The target is a PepSY domain-containing protein from Alphaproteobacteria, possibly a single domain of it. The site examined here spans a helix, neighbouring strands and nearby loops, and mixes hydrophobic side chains with acidic ones.

Target sequence: MRRALPLSAALALSLALPALADVAPPADALPLSEILAQVEASGDVAYFEEVEWDDDGYWEVEYRRADGAKVELKLDPVTGETRR

The binder is a nanobody, which the model initially cannot place on the target with confidence.

Starting sequence: QVQLVESGGGLVQAGGSLRLSCAASGNIFRIYRMGWYRQTPGSQRELVATIIFGDDGSAGNTNYVDSVKGRFTISGDNAKNTVYLQMSSLKPEDTAVYYCNLLARDPGSTRFKNYWGQGTQVTVSS

Predicted starting complex, target first:
């Protein structure tokens, strides 16, 4: 009569989906190439210094202008628009 | 570690041609963008040409600074992690150190990083 939890413990492990939010943007997100093309069209981009997916659900984009100034953006993955 | 190896620079007469090559090696997962930049002493590094790659690795949009349009052609072979700059109708004003540039994703990372070559000198004599 000691069948308290063996099956429940196995099901609890399925609740921890590994790192989906850490690895990739949502399925309905724009391709990164399109998002960065929008940035290039709207800004004076000399080069991108760093691009990173943030686990808060946005792209962090750093780029340099031709005059050397650094610009930092937080971009919505679905629209490509600045979130903050 | 990603390393960029540039070649093809040198001394050339005005009106001549050179072809620059840049091969990237190391653990490269996805290349988004490759390009060529140039710099003269006392100036900031100037964009010369860039090429963007789609998610499938196919070549997409190119971009050029106005002063080289019609004379320089960028091309890339994403499968070989290599970018080329065909330079024609060279002018003394094209004299500079040319740098290869790469925006690529590291394996196992969500970060795209910017990588630079060491530069190759192009000198155009009149």

Residues are numbered sequentially along each chain, not by an antibody scheme. All structures and binding changes described here are computed predictions, not experimental observations.

## Variant 1: Ala104Leu

Ala104 lies in the binder's CDR3 loop, with no contacts that can be assigned in the uncertain starting complex. Replacing it with leucine is predicted to be helpful, and the mutation is kept. Leu104 makes no consistent contact with the target, so any effect may be indirect, perhaps through the loop's shape.

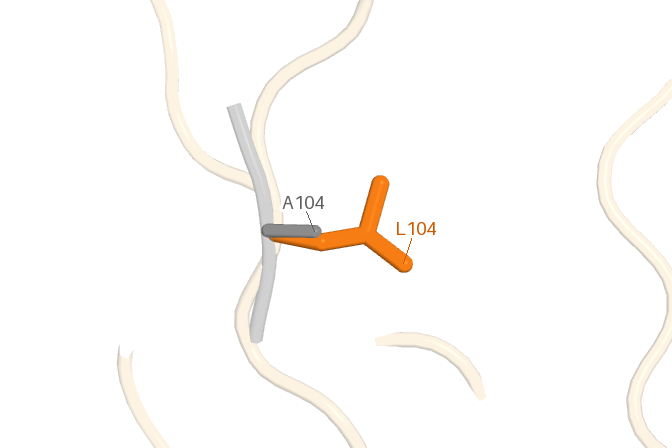
Ala104Leu, with no target residue near enough to draw; close-ups show old side chains in gray, new ones in orange and target residues in blue. Only one of the repeated predictions is pictured each time, with dashes for its possible hydrogen bonds; only those that persist from model to model count as bonds in the text.

## Variant 2: Asn101Asp and Leu103Arg

In CDR3, Asn101 grazes the target's Tyr47, while Leu103 rests on its Phe48 and Val51. Changing them to aspartate and arginine is predicted to be very harmful, and both mutations are dropped. The binder no longer has a reliable placement. Burying charge against a hydrophobic patch is a likely cost, though either change could be responsible.

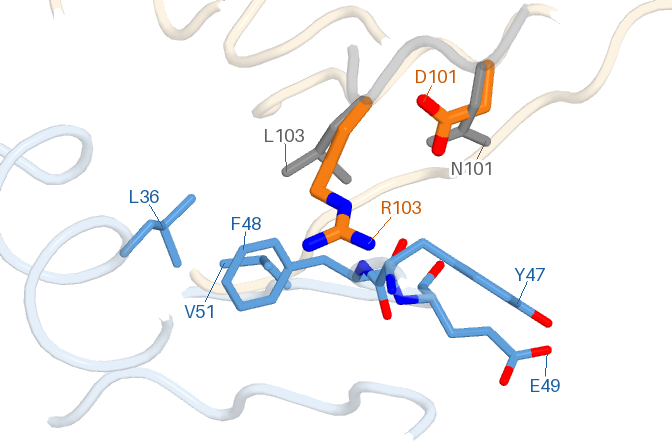
Asn101Asp and Leu103Arg, laid onto the earlier pose, near target Leu36, Tyr47, Phe48 and Val51.

## Variant 3: Arg33Met and Leu103Phe

Arg33 in CDR1 forms a salt bridge with target Glu40 and lies against Phe48, which Leu103 also touches along with Val51. The switch to methionine and phenylalanine is predicted to be helpful, making this the best design so far.

Met33 keeps the Phe48 contact, and Phe103 covers the same residues as leucine. Target Glu40 now hydrogen-bonds to binder Thr50, and binder Leu47 and Asn61 reach target Ala46 and Ala37. Binder Arg111 loses its packing on the strand, and Phe112 its backbone bond to it. Nonpolar surroundings may suit Phe48, but neither mutation can be credited alone.

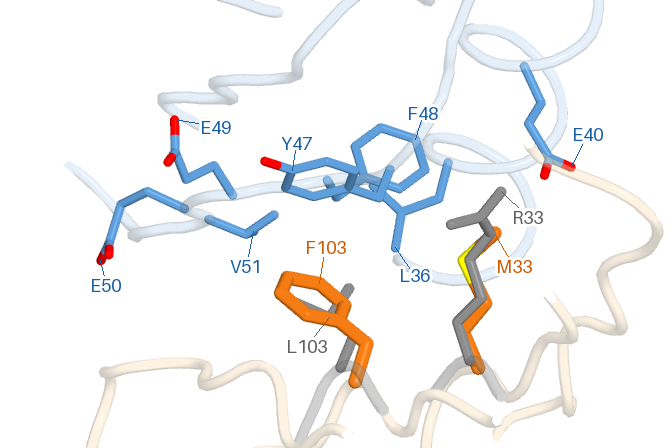
Arg33Met and Leu103Phe beside target Glu40, Phe48 and Val51.

## Variant 4: Asp55Met

Asp55 in CDR2 only brushes the target's Pro31 and Ser33. Methionine here is predicted to be strongly harmful and is rejected. No confident arrangement remains. Such light contacts do not explain the loss; aspartate may help shape its own loop.

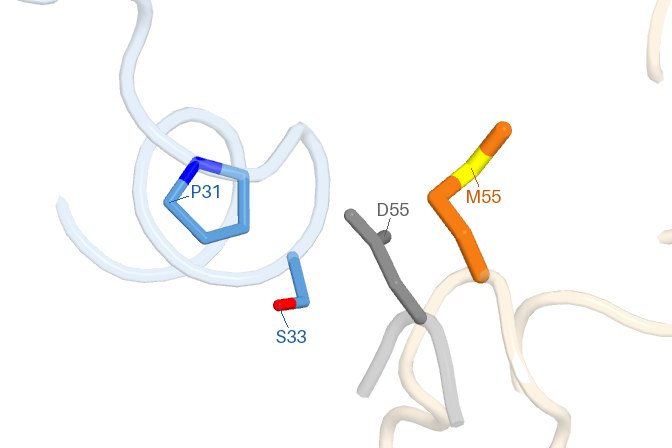
Asp55Met near target Pro31 and Ser33.

## Variant 5: Tyr32Ile

The binder's Tyr32, in CDR1, leans on the target's Leu32. Isoleucine is predicted to be very helpful and is carried forward. It contacts target Leu32, Ser33 and Leu36, suggesting that a compact, branched side chain fits this helix better than a broad ring. Binder Phe103 also extends to target Glu49 and Glu50, and binder Arg111 returns to Glu50, while Asn61 leaves the helix.

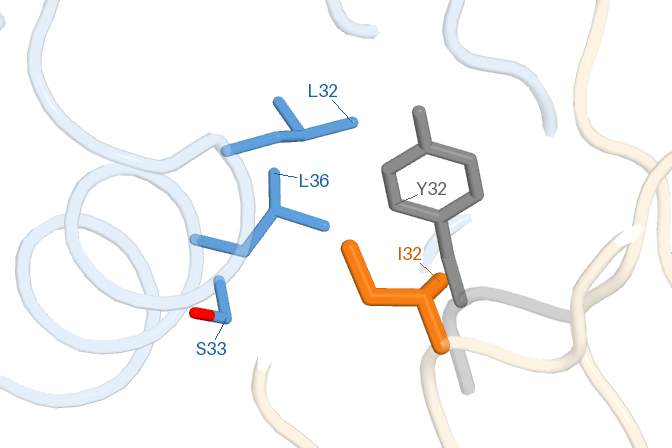
Tyr32Ile against target Leu32, Ser33 and Leu36.

## Variant 6: Phe112Leu

In the best design so far, CDR3's Phe112 packs against target Leu32 and Val51 and again shares a backbone hydrogen bond with Val51. Shrinking it to leucine is predicted to be very harmful, so phenylalanine stays.

Leu112 retains both interactions with Val51 but misses Leu32. Binder Ile32 also loses target Ser33 and Leu36, and new contacts, including backbone bonds to target Val23 and Trp53, do not compensate. The ring probably bridges helix and strand in a way leucine cannot.

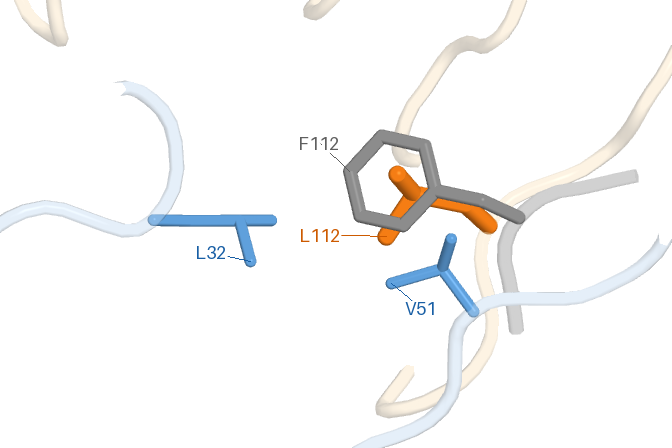
Phe112Leu beside target Leu32 and Val51.

## Variant 7: Met33Ile and Ile52Leu

Binder Met33 touches target Phe48, and Ile52 in CDR2 sits on the helix at Ser33 and Ala37. Isoleucine and leucine in their places are predicted to be harmless but bring no gain, and are not adopted. Both keep the same partners, while target Glu40 trades its hydrogen bond from binder Thr50 to Asn63. These positions seem to tolerate similarly sized aliphatic groups.

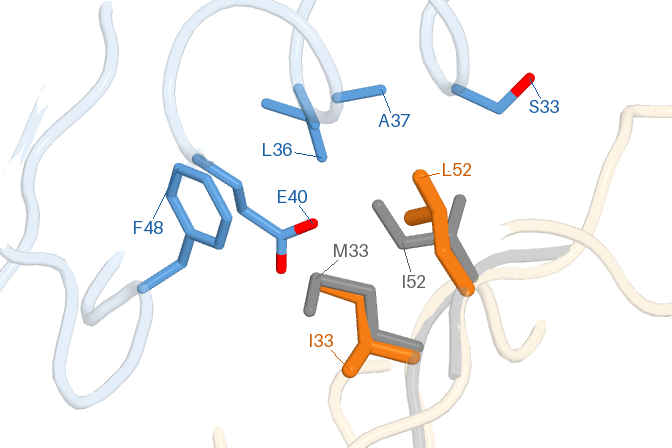
Met33Ile and Ile52Leu near target Ser33, Ala37 and Phe48.

## Variant 8: Gly54Arg and Asn114Pro

Gly54 in CDR2 skims target Ser33, and Asn114 in CDR3 hydrogen-bonds to the backbone of target Phe48. Arginine and proline together are predicted to be helpful, and both are retained.

Arg54 remains peripheral. Pro114 exchanges the hydrogen bond for packing on target Glu49, and binder Thr110 now meets target Glu52. Proline may stiffen CDR3 in a suitable shape, or arginine may complement the acidic target; the pair leaves this open.

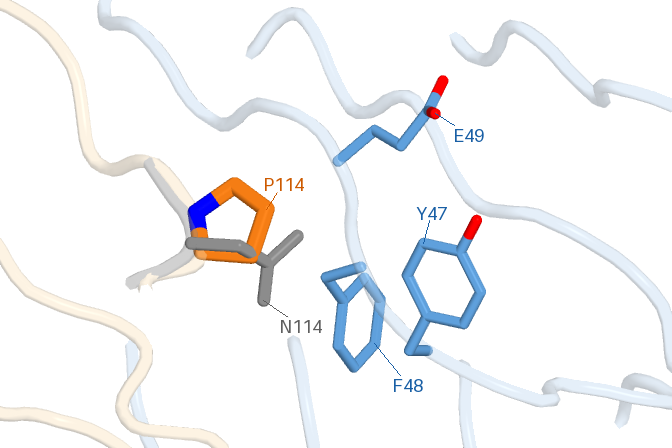
Asn114Pro beside target Tyr47, Phe48 and Glu49.

## Variant 9: Arg105Trp

CDR3's Arg105 lies against Asp22 in a target loop and forms a salt bridge with it. The change to tryptophan is predicted to be severely harmful and is discarded. Trp105 only grazes target Val23 and Trp59. Despite gains elsewhere, binder Tyr37 loses its packing on target Ala46, and binder Thr110 on target Glu52. The bulky ring may disturb the fit, so the missing salt bridge need not be the cause.

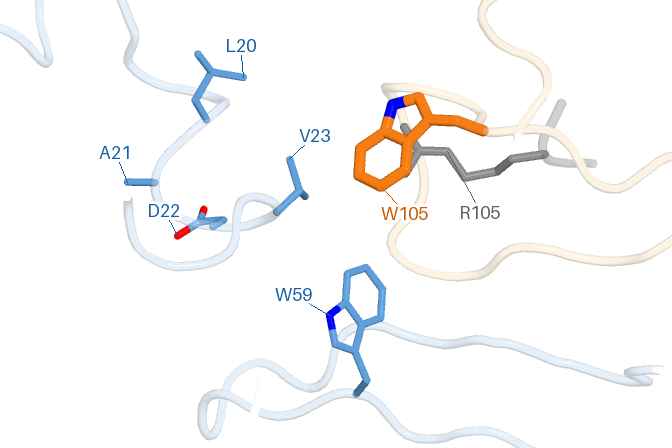
Arg105Trp near target Asp22, Val23 and Trp59.

## Variant 10: Phe53Asn and Phe112Ile

Binder Phe53, in CDR2, has only a glancing contact with target Ser33, whereas Phe112 engages Leu32 and Val51. Substituting asparagine and isoleucine is predicted to be very harmful, and neither is kept. The model cannot settle on a pose. Losing the ring at 112 is a plausible cause, given variant 6, but Asn53 may contribute.

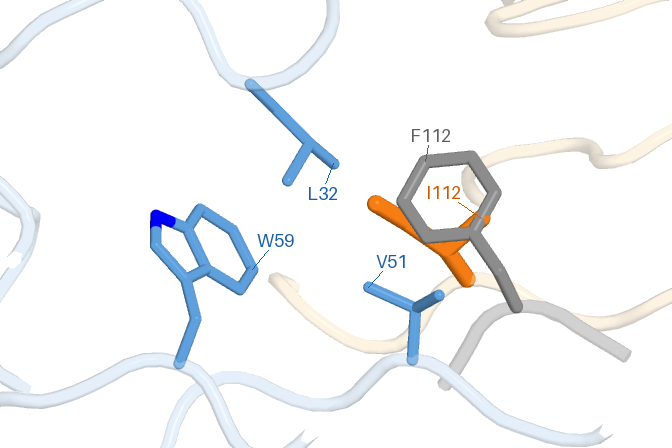
Phe112Ile near target Leu32, Val51 and Trp59.

## Variant 11: Phe103Leu and Arg105Leu

Binder Phe103 covers target Leu36, Phe48, Glu50 and Val51, while Arg105 pairs with Asp22. Leucine at both positions is predicted to be harmless, leaving the best design so far in place.

Leu103 keeps only Phe48, Leu105 has no lasting partner, and binder Ile52 picks up target Leu36. Unless the mutations offset each other, neither the ring nor the salt bridge is essential. This points to tryptophan's bulk as the trouble in variant 9.

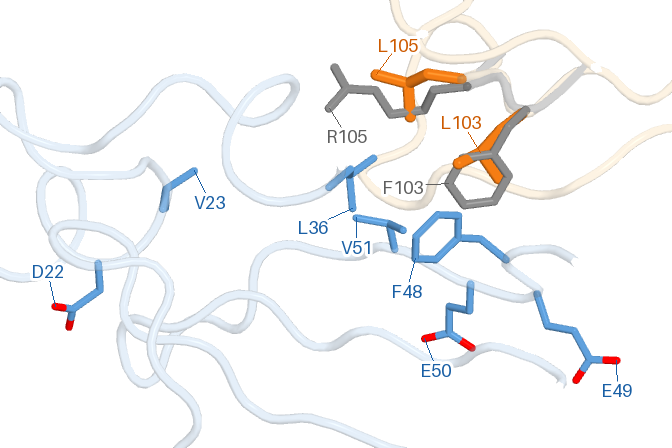
Phe103Leu and Arg105Leu near target Asp22, Leu36, Phe48 and Val51.

## Variant 12: Phe112Arg

Arginine replaces the binder ring that spans target Leu32 and Val51. This mutation is predicted to be highly harmful and is rejected. No dependable pose results. Although the strand carries several glutamates, position 112 faces hydrophobic residues, which probably accommodate a charge poorly.

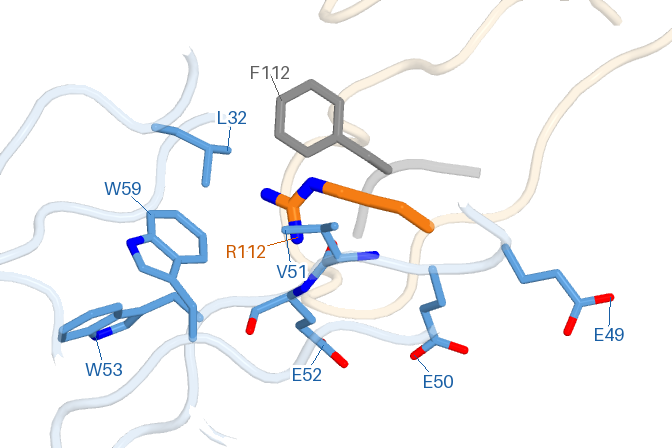
Phe112Arg, laid onto the earlier pose, near target Leu32, Glu50, Val51 and Glu52.

## Variant 13: Met33Tyr and Pro114Asn

Binder Met33 and Pro114 rest on target Phe48 and Glu49, respectively. Introducing tyrosine and restoring asparagine is predicted to be very harmful, so the pair is dropped.

Tyr33 keeps Phe48 and adds packing and a hydrogen bond to target Glu40. Asn114 only skims the strand, and binder Thr110 loses its packing on target Glu52. Crowding at 33 or a looser CDR3 could outweigh the new bond.

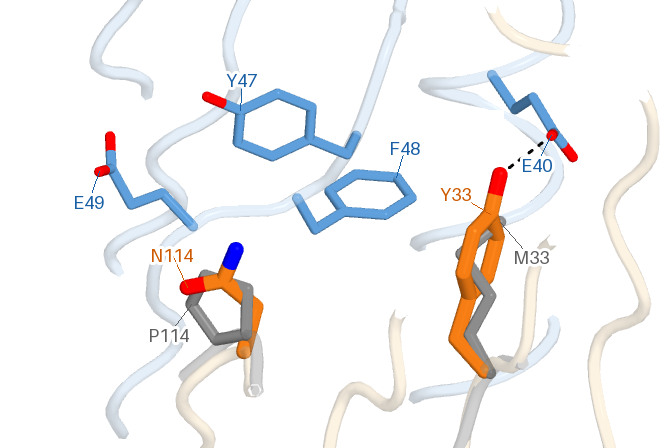
Met33Tyr and Pro114Asn, with the old binder laid onto the new pose, near target Glu40, Phe48 and Glu49.

## Variant 14: Phe29Pro and Phe53Val

Phe29 in CDR1 and Phe53 in CDR2 lightly touch target Asp22 and Ser33, respectively. Exchanging them for proline and valine is predicted to be harmful, and both rings stay. Pro29 has no regular contact, Val53 still grazes Ser33, and binder Thr110 no longer packs on target Glu52. These small differences explain little; altered loop shapes are one possibility.

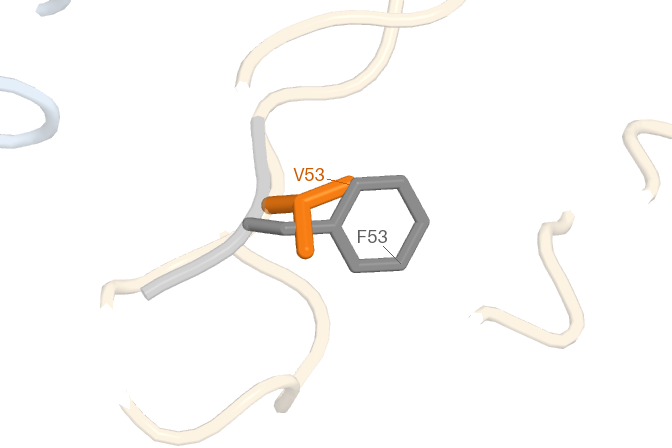
Phe53Val, with no target residue near enough to draw.

## Variant 15: Phe112Pro

Binder Phe112 meets target Leu32 and Val51 with its side chain, and Val51 with its backbone too. Proline is predicted to be extremely harmful here and is not adopted. The complex loses any confident pose. Proline lacks both the aromatic ring and a backbone NH, so it probably compromises packing and strand pairing together.

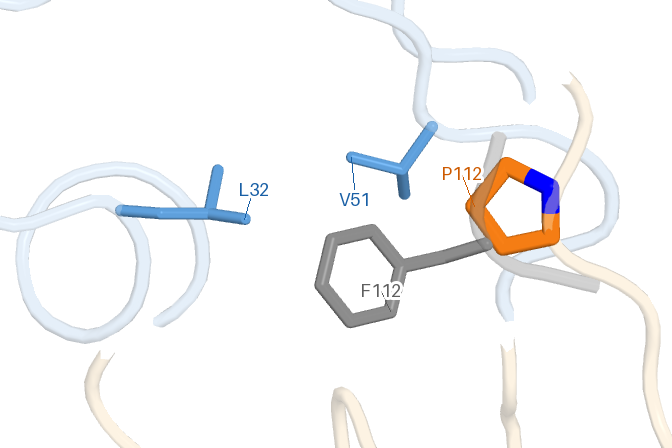
Phe112Pro beside target Leu32 and Val51.

## Variant 16: Arg54Lys

Binder Arg54 makes marginal contact with target Ser33. Lysine is predicted to be harmless, with no advantage, so arginine remains. Lys54 touches Ser33 just as lightly, and binder Ile52 gains target Leu36. Either basic side chain seems acceptable, though this does not show that the charge matters.

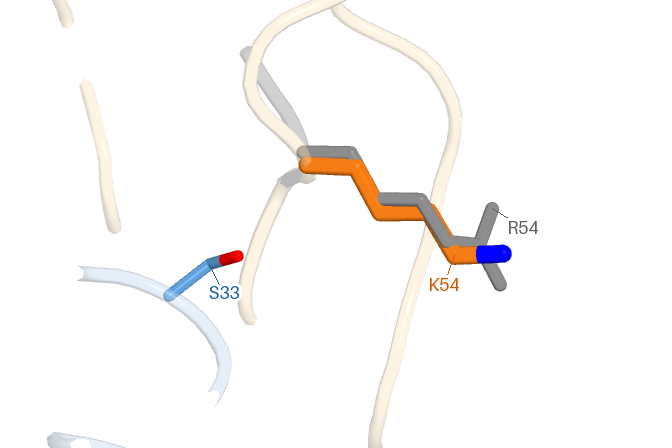
Arg54Lys near target Ser33.

## Variant 17: Pro114Val

The binder's Pro114 sits against target Glu49. A change to valine is predicted to be very harmful and is set aside. Val114 keeps that packing and adds a backbone hydrogen bond to Glu49, yet binder Thr110 loses its packing on target Glu52. As with asparagine, the likely loss is proline's restraint on the loop.

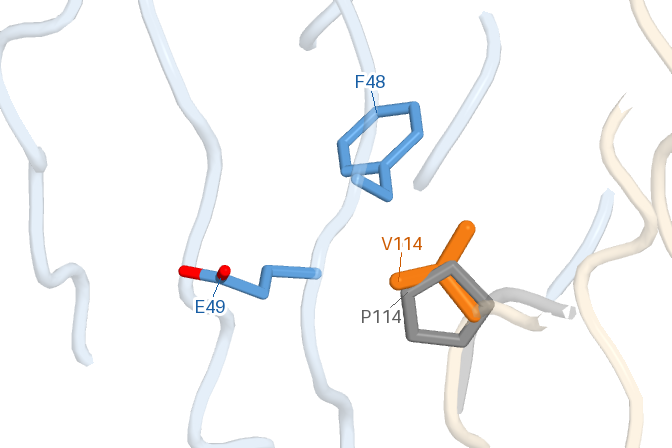
Pro114Val beside target Phe48 and Glu49.

## What the target wants from a binder

The best design overall is variant 8, carrying Tyr32Ile, Arg33Met, Gly54Arg, Leu103Phe, Ala104Leu and Asn114Pro. It has a confident modelled interface and is predicted to bind far better than the start.

Final sequence: QVQLVESGGGLVQAGGSLRLSCAASGNIFRIIMMGWYRQTPGSQRELVATIIFRDDGSAGNTNYVDSVKGRFTISGDNAKNTVYLQMSSLKPEDTAVYYCNLFLRDPGSTRFKPYWGQGTQVTVSS

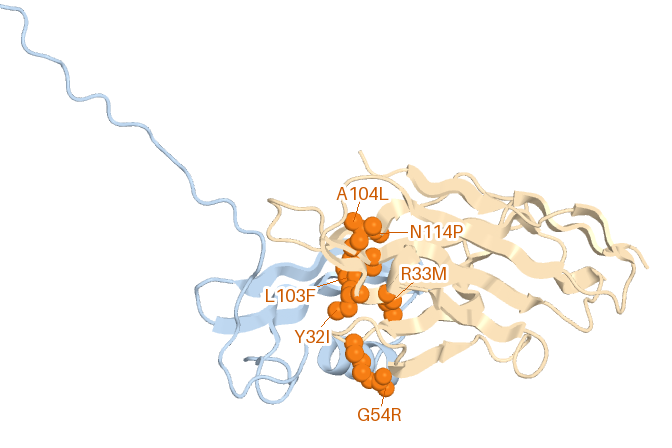
The final complex, with the target in pale blue, the binder in pale orange and side chains that differ from the start as orange spheres.

The predictions favor hydrophobic coverage of the target's Leu32, Leu36, Phe48 and Val51. On the binder, that means compact isoleucine at 32 and phenylalanine at 112, where every replacement tried fares badly. Positions 33 and 52 accept medium aliphatic side chains, 103 accepts phenylalanine or leucine, and proline is preferred at 114. Leu104 helps without a steady contact.

Around this core, binder Thr50 hydrogen-bonds to target Glu40, and binder Thr110 and Arg111 engage target Glu52, with Arg111 also pairing with Glu50. Framework residues Tyr37, Leu47 and Trp116 cover the target's Ala46 and Tyr47. None of these binder positions is tested by mutation, while the salt bridge from Arg105 appears dispensable.

The predictions argue against charge facing the hydrophobic patch, tryptophan at 105, and casual changes to lightly contacting loop residues such as Asp55. They also discourage trading the proline at 114 for an extra hydrogen bond.